Engineer: This site mixes nonpolar side chains with small polar ones and several arginines, spread across strands, helices and loops. How does a binder cover the greasy parts without stranding polar groups away from water? The target is a bacterial HicA family toxin from a type II toxin-antitoxin system, and the design is a 90-residue minibinder.

Target: MPWSQLPRISGREAIGSLERLGFRIDRQNGSHVFLERVRAVDQIDRCSVPRHDELALGTLAAGILRPANVTLEEFKDNL

Starting binder: SEKEKARKEMKKFYNEQLKRFEKASDEKAEDVFFDIMHEFADKLPPEADIEGVSKIMKKAYEKKFSREEKEKMIKAQYKAVLKEILKALQ

Analyst: Every structure and binding effect here is computed, with nothing measured. The binder initially meets the toxin through its second and third helices and the loop between them.

Engineer: What does H38F do in helix 2?

Analyst: Predicted affinity increases greatly. The binder's His38 lies against the target's Pro50, Thr59 and Gly63 and hydrogen-bonds to the backbone of Ser48. Phenylalanine gives up that bond but also reaches the target's His32 and Ile64, so a larger nonpolar ring probably fills this hollow better. The gain comes despite lost hydrogen bonds to the target's Ser31 and Asn69. This becomes the current lead.

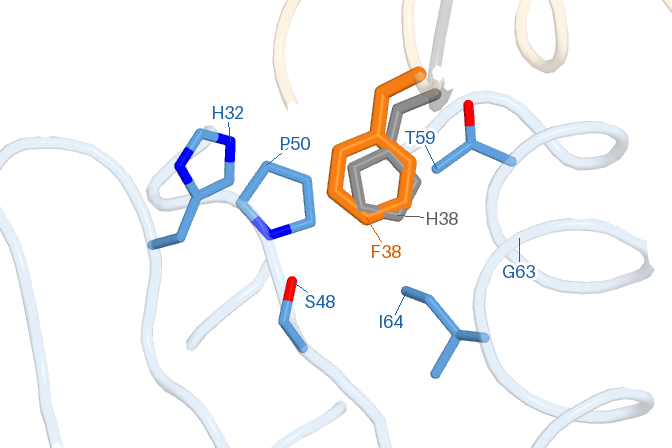
H38F, with the old side chain gray, the new one orange, and target residues including His32, Pro50 and Ile64 blue. The close-ups each come from a single predicted structure, whose polar contacts are dashed; only those that persist from model to model count as bonds in the text.

Engineer: And Y61N, in helix 3?

Analyst: It comes out behind in the prediction. The binder's Tyr61 covers the target's Arg46, Cys47, Ser48 and Pro67, with hydrogen bonds to the target backbone. With asparagine the binder docks differently, and the residue meets the target's Ile44 instead. The lead keeps tyrosine.

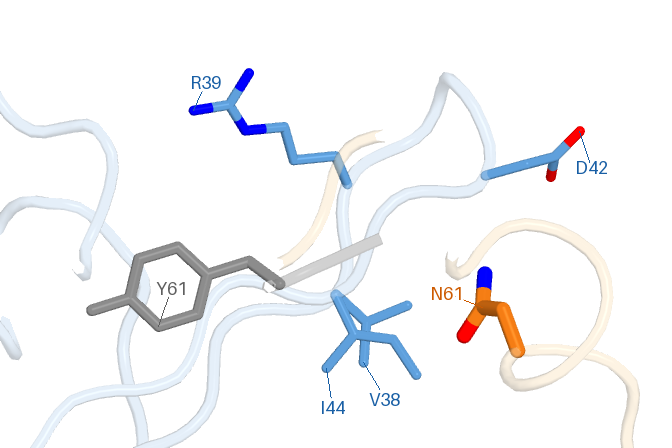
Y61N near the target's Val38, Arg39, Asp42 and Ile44, with the old binder superposed on the new pose.

Engineer: What about S54F, in the same helix?

Analyst: That is a large predicted loss. The binder's Ser54 sits against the target's Arg66 and Pro67. Phenylalanine adds the target's Ala62, but the binder's Tyr61 loses touch with Pro67. The bulky ring may disturb how the helix settles.

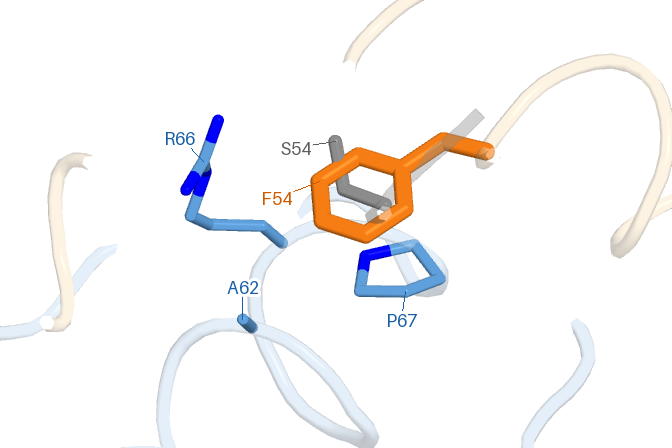
S54F beside the target's Ala62, Arg66 and Pro67.

Engineer: How does F34M+E47D fare?

Analyst: The pair comes out ahead in the prediction and joins the current lead. Methionine in helix 2 keeps the old ring's contacts with the target's His32 and Phe34. In the loop, Glu47 rests against the target's Trp3, whereas the shorter aspartate only grazes Pro2, Trp3 and Ser4. The binder's Glu30 also loses its salt bridge to the target's Arg27. These contacts don't explain the gain, and neither mutation can take sole credit.

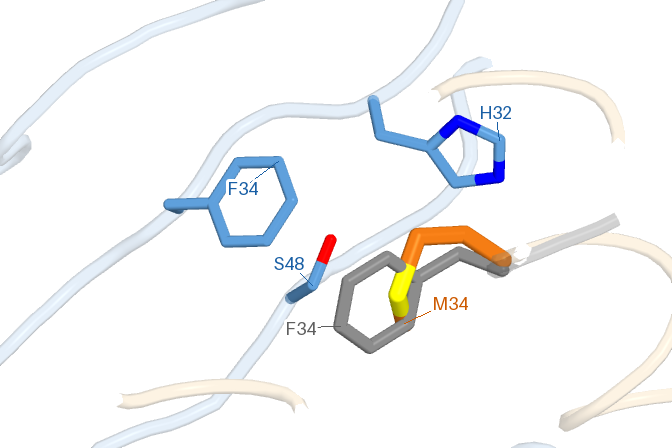
F34M with the target's His32, Phe34 and Ser48.

Engineer: What happens with A41V+M57P?

Analyst: Predicted affinity decreases sharply. Valine in helix 2 only brushes the target's Gly58, Thr59 and Gly63, while proline surrenders Met57's hold on the target's Gly63 and Pro67, and the binder moves. Proline lacks a backbone amide hydrogen and may distort helix 3, though valine could contribute too.

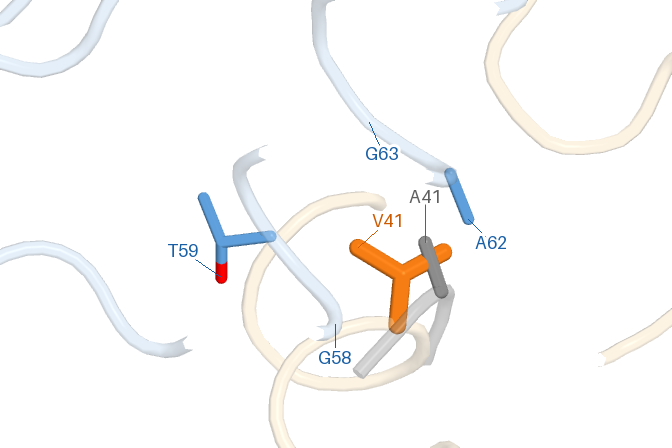
A41V near the target's Gly58, Thr59, Ala62 and Gly63.

Engineer: And D31F+D35W, both in helix 2?

Analyst: They are expected to hurt badly. The binder's Asp31 and Asp35 hydrogen-bond to the target's Asn29 and His32, respectively. With aromatic rings replacing both, no reliable complex emerges. This polar patch plausibly needs small hydrogen-bonding partners.

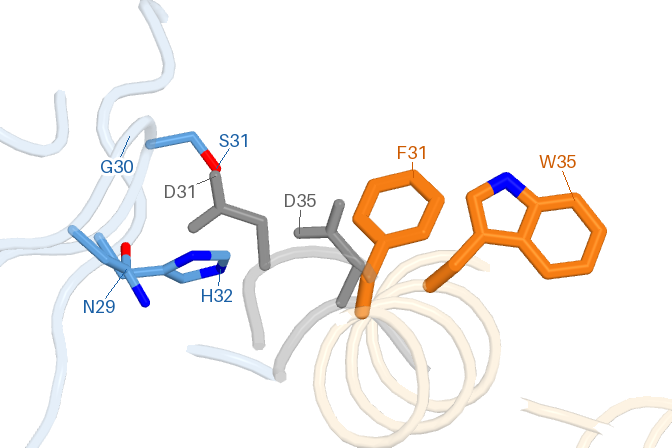
D31F+D35W superposed on the earlier pose, by the target's Asn29, Ser31 and His32.

Engineer: What does D35L+P46V give?

Analyst: A heavy predicted loss, with the binder's placement uncertain. Leucine matches aspartate's shape but cannot hydrogen-bond to the target's His32. Valine replaces a loop proline that only skims the target's Trp3 and Ser4 but may stiffen the backbone. Either could be responsible.

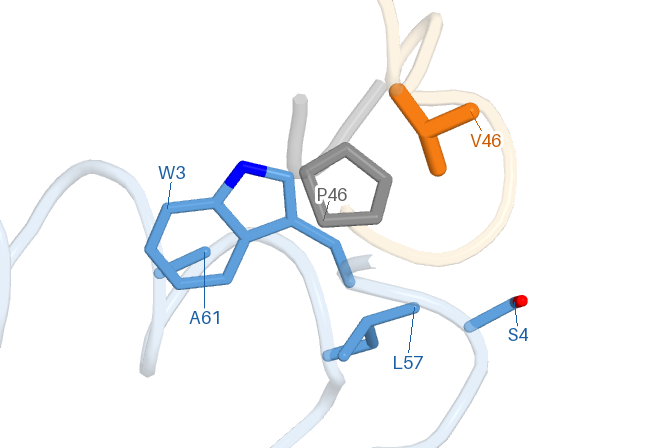
P46V near the target's Trp3, Ser4, Leu57 and Ala61.

Engineer: How about A48L+Y61M?

Analyst: It falls far behind in the prediction. Neither residue at loop position 48 engages the target consistently. Methionine keeps Tyr61's contacts with the target's Arg46, Cys47 and Ser48 and adds Phe34, but loses the hydrogen bond to the backbone of Gly63. This round cannot apportion the loss.

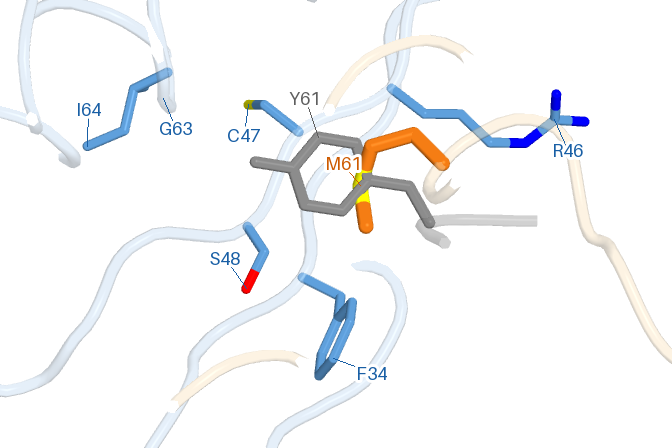
Y61M against the target's Phe34, Arg46, Cys47 and Ser48.

Engineer: What about E30R+A41I, in helix 2?

Analyst: Predicted affinity drops steeply. In the lead, Glu30 just reaches the target's Arg27 and Ala41 just reaches its Gly58, while the variant cannot be placed reliably. Arginine facing arginine could repel, and isoleucine could crowd the target's helix.

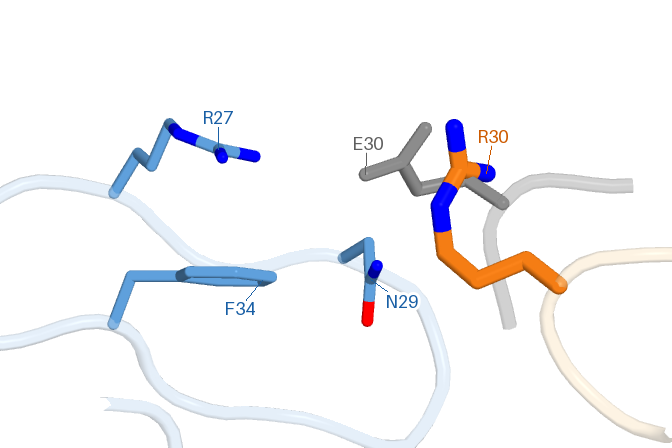
E30R superposed on the earlier pose, near the target's Arg27, Asn29 and Phe34.

Engineer: And F38V+E62D?

Analyst: The combination is expected to hurt severely, and its docking is uncertain. Valine is probably too short to span the hollow that Phe38 fills between the target's His32 and Ile64. The binder's Glu62, in helix 3, has only marginal contact with the target's Arg46, but its shortening cannot be ruled out as a cause.

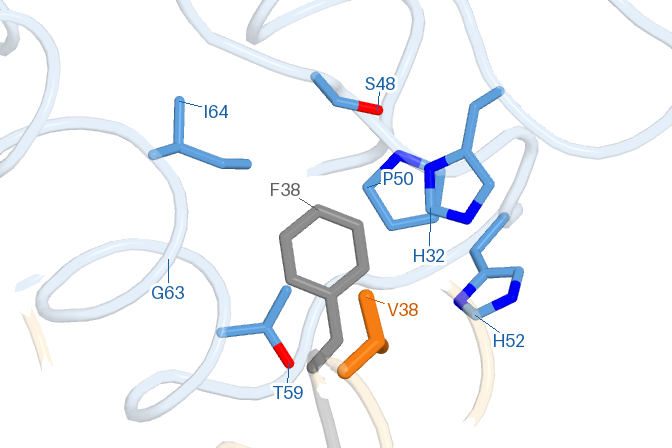
F38V among the target's His32, Ser48, Pro50, Thr59 and Ile64.

Engineer: What does M57F do?

Analyst: It brings a large predicted loss against this lead. The ring meets the target's Gly63 and Pro67 just as methionine does, and the binder's Glu30 regains its salt bridge to the target's Arg27. The contacts offer no explanation.

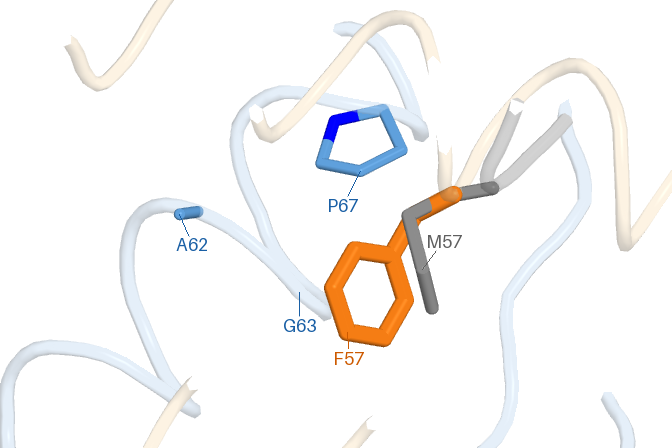
M57F beside the target's Ala62, Gly63 and Pro67.

Engineer: And A48L by itself?

Analyst: Predicted affinity decreases greatly, so the earlier pair's loss need not come from Y61M. Leucine makes glancing contact with the target's Trp3, and the binder repositions. Its Glu30 gains salt bridges, but Asp35 loses the bond to the target's His32, and Ser54 and Lys58 leave the target's Pro67. Extra bulk here may unsettle the wider interface.

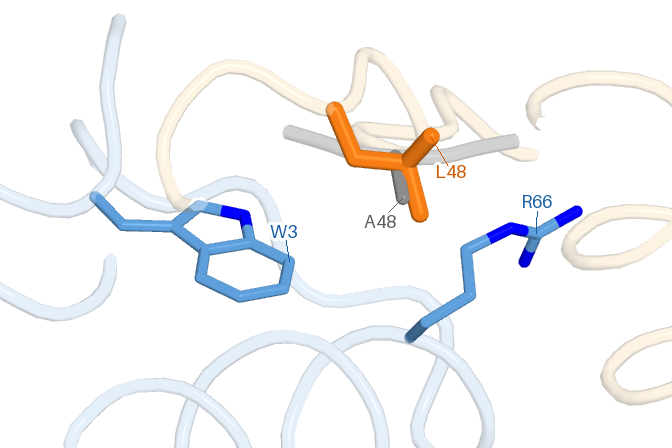
A48L near the target's Trp3 and Arg66.

Engineer: How does K58R fare, in helix 3?

Analyst: It comes out far behind in the prediction despite keeping the charge. Lysine lies against the target's Pro67, whereas arginine hydrogen-bonds to the target's Asn69 instead. That bond seems a poor substitute for the contact with proline.

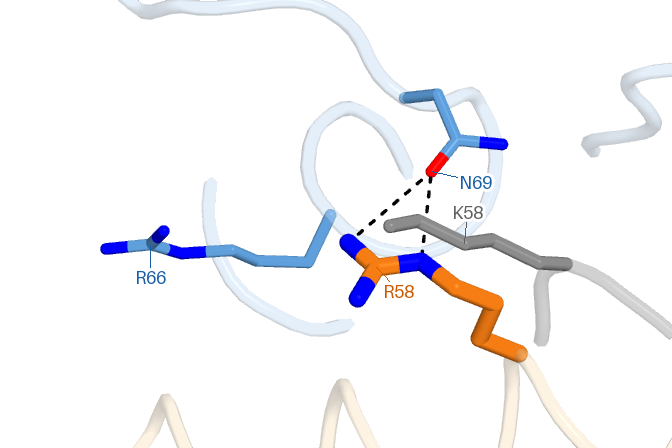
K58R near the target's Arg66 and Asn69, with the old binder superposed on the new pose.

Engineer: What about P46M, in the loop?

Analyst: The predicted loss is large. Methionine makes fuller contact than proline with the target's Trp3 and Ser4 and reaches Leu57, while the binder's Glu30 gains contacts too. Those additions don't explain a loss, but proline's rigidity may matter to the loop.

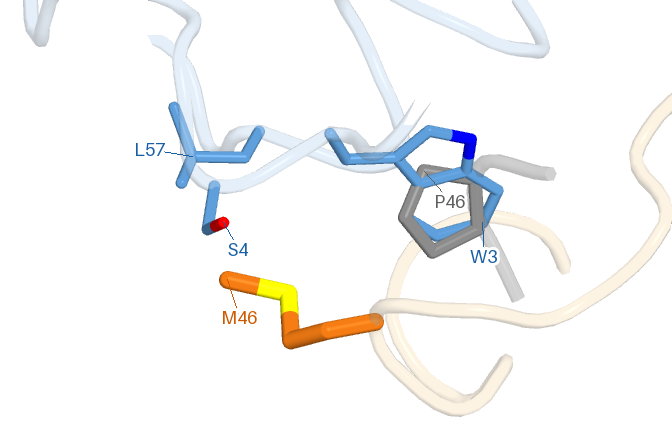
P46M by the target's Trp3, Ser4 and Leu57, with the old binder superposed on the new pose.

Engineer: What does adding a hydroxyl with F38Y do?

Analyst: It is expected to hurt considerably. Tyrosine hydrogen-bonds to the backbone of the target's Ser48, as histidine does in the starting design, but loses Pro50 and Ile64. The binder's Met34 also leaves the target's His32. The hollow appears to value nonpolar fit above that bond.

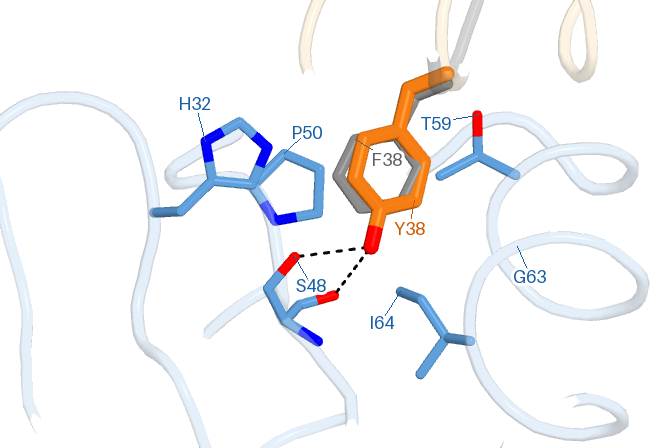
F38Y among the target's His32, Ser48, Pro50 and Ile64.

Engineer: And Y61N on the lead carrying F34M+E47D?

Analyst: Here predicted affinity increases, making this the current lead. Asparagine stays against the target's Arg46 and Cys47 and hydrogen-bonds to Ser48, in place of tyrosine's bond to the backbone of Gly63. The binder's Leu44 and Asp47 gain contact with the target's Trp3 and Ser4, respectively. The same mutation is a predicted loss on the earlier lead, so its value depends on the surrounding sequence.

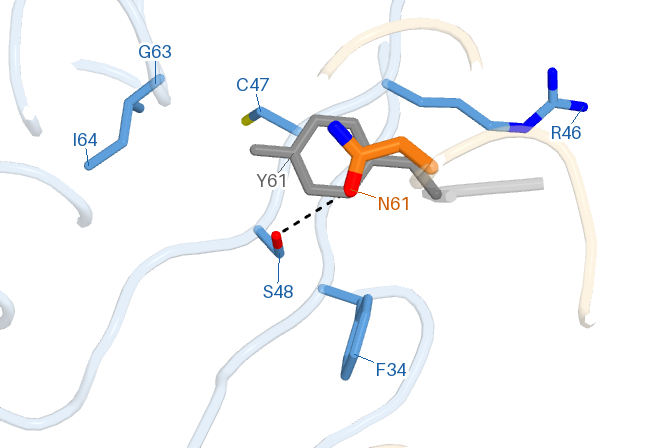
Y61N by the target's Arg46, Cys47, Ser48 and Gly63.

Engineer: What happens with K58V?

Analyst: It lands far behind in the prediction. Valine loses lysine's contact with the target's Pro67, and the binder's loop loses contacts with the target's Pro2 and Trp3. As with arginine, leaving Pro67 may be costly.

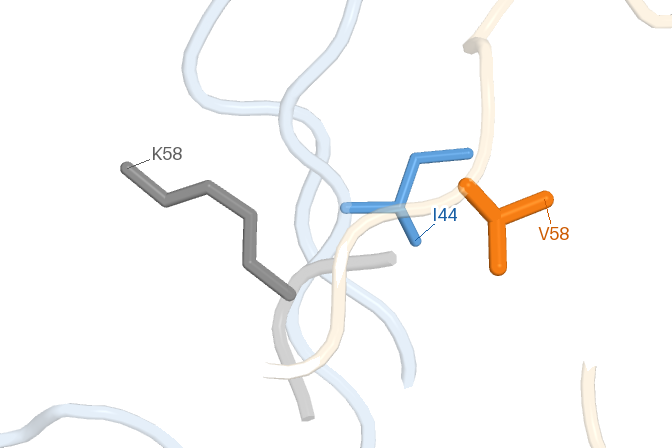
K58V with the target's Ile44, the old binder superposed on the new pose.

Engineer: And M57F+K70Y?

Analyst: Together they give a predicted gain and become the current lead. Phe57 keeps methionine's contacts with the target's Gly63 and Pro67, and position 70, in helix 4, has no lasting contact before or after. The binder's Glu30 gains contact with the target's Phe34, while Asn61 loses its bond to the target's Ser48. M57F alone is a large predicted loss on the Tyr61 lead, so Asn61, Tyr70 or both may account for the reversal.

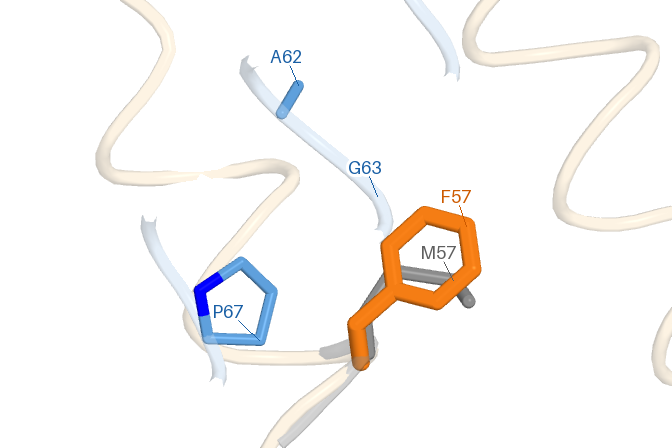
M57F near the target's Ala62, Gly63 and Pro67.

Engineer: What does D47N do?

Analyst: Predicted affinity falls sharply, and no dependable binding arrangement remains. In the lead, Asp47 hydrogen-bonds to the target's Ser4 and the backbone of Trp3 and Ser4. Those residues begin a helix, where exposed backbone amides welcome a negative charge, so neutral asparagine probably anchors it less well.

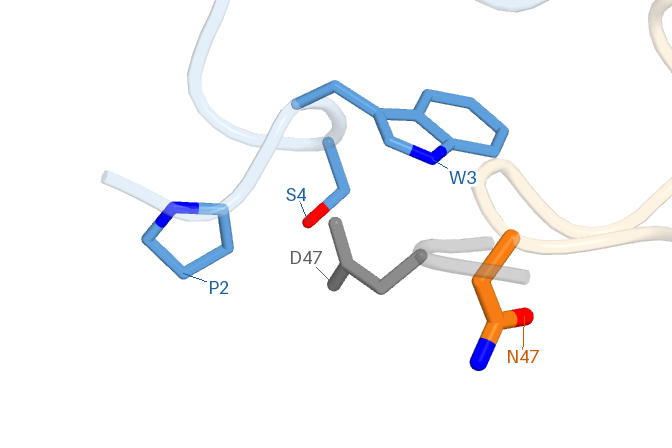
D47N superposed on the earlier pose, by the target's Pro2, Trp3 and Ser4.

Engineer: Which design is best overall?

Analyst: The one carrying F34M+H38F+E47D+M57F+Y61N+K70Y. It comes out far ahead of the start in the prediction, with a confidently modelled interface.

Final binder: SEKEKARKEMKKFYNEQLKRFEKASDEKAEDVFMDIMFEFADKLPPDADIEGVSKIFKKANEKKFSREEYEKMIKAQYKAVLKEILKALQ

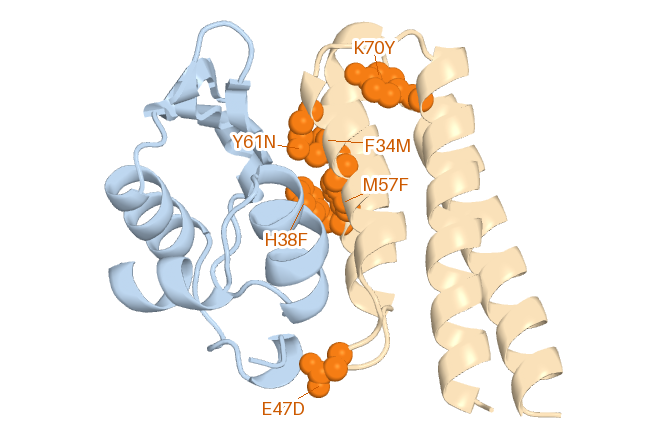
The final complex, with the target pale blue, the binder pale orange and side chains that differ from the start as orange spheres.

Engineer: So what does this target want from a binder?

Analyst: The predictions favor phenylalanine at binder position 38, filling the hollow around the target's His32, Pro50 and Ile64. They retain aspartates at 31 and 35 for the target's Asn29 and His32, and favor another at 47 for the helix start at Trp3 and Ser4. Facing the target's Pro67, they favor small Ser54 and the long, flexible Lys58. The final model also pairs the binder's Glu30 and Glu51 with the target's Arg27 and Arg66. Met34, Phe57 and Asn61 are supported only in combination with other mutations.

The predictions argue against a polar ring at 38, bulk at 48 or 54, replacing Pro46 and neutralizing Asp47. Added contacts alone are a poor guide here, since several variants gain them while predicted affinity decreases.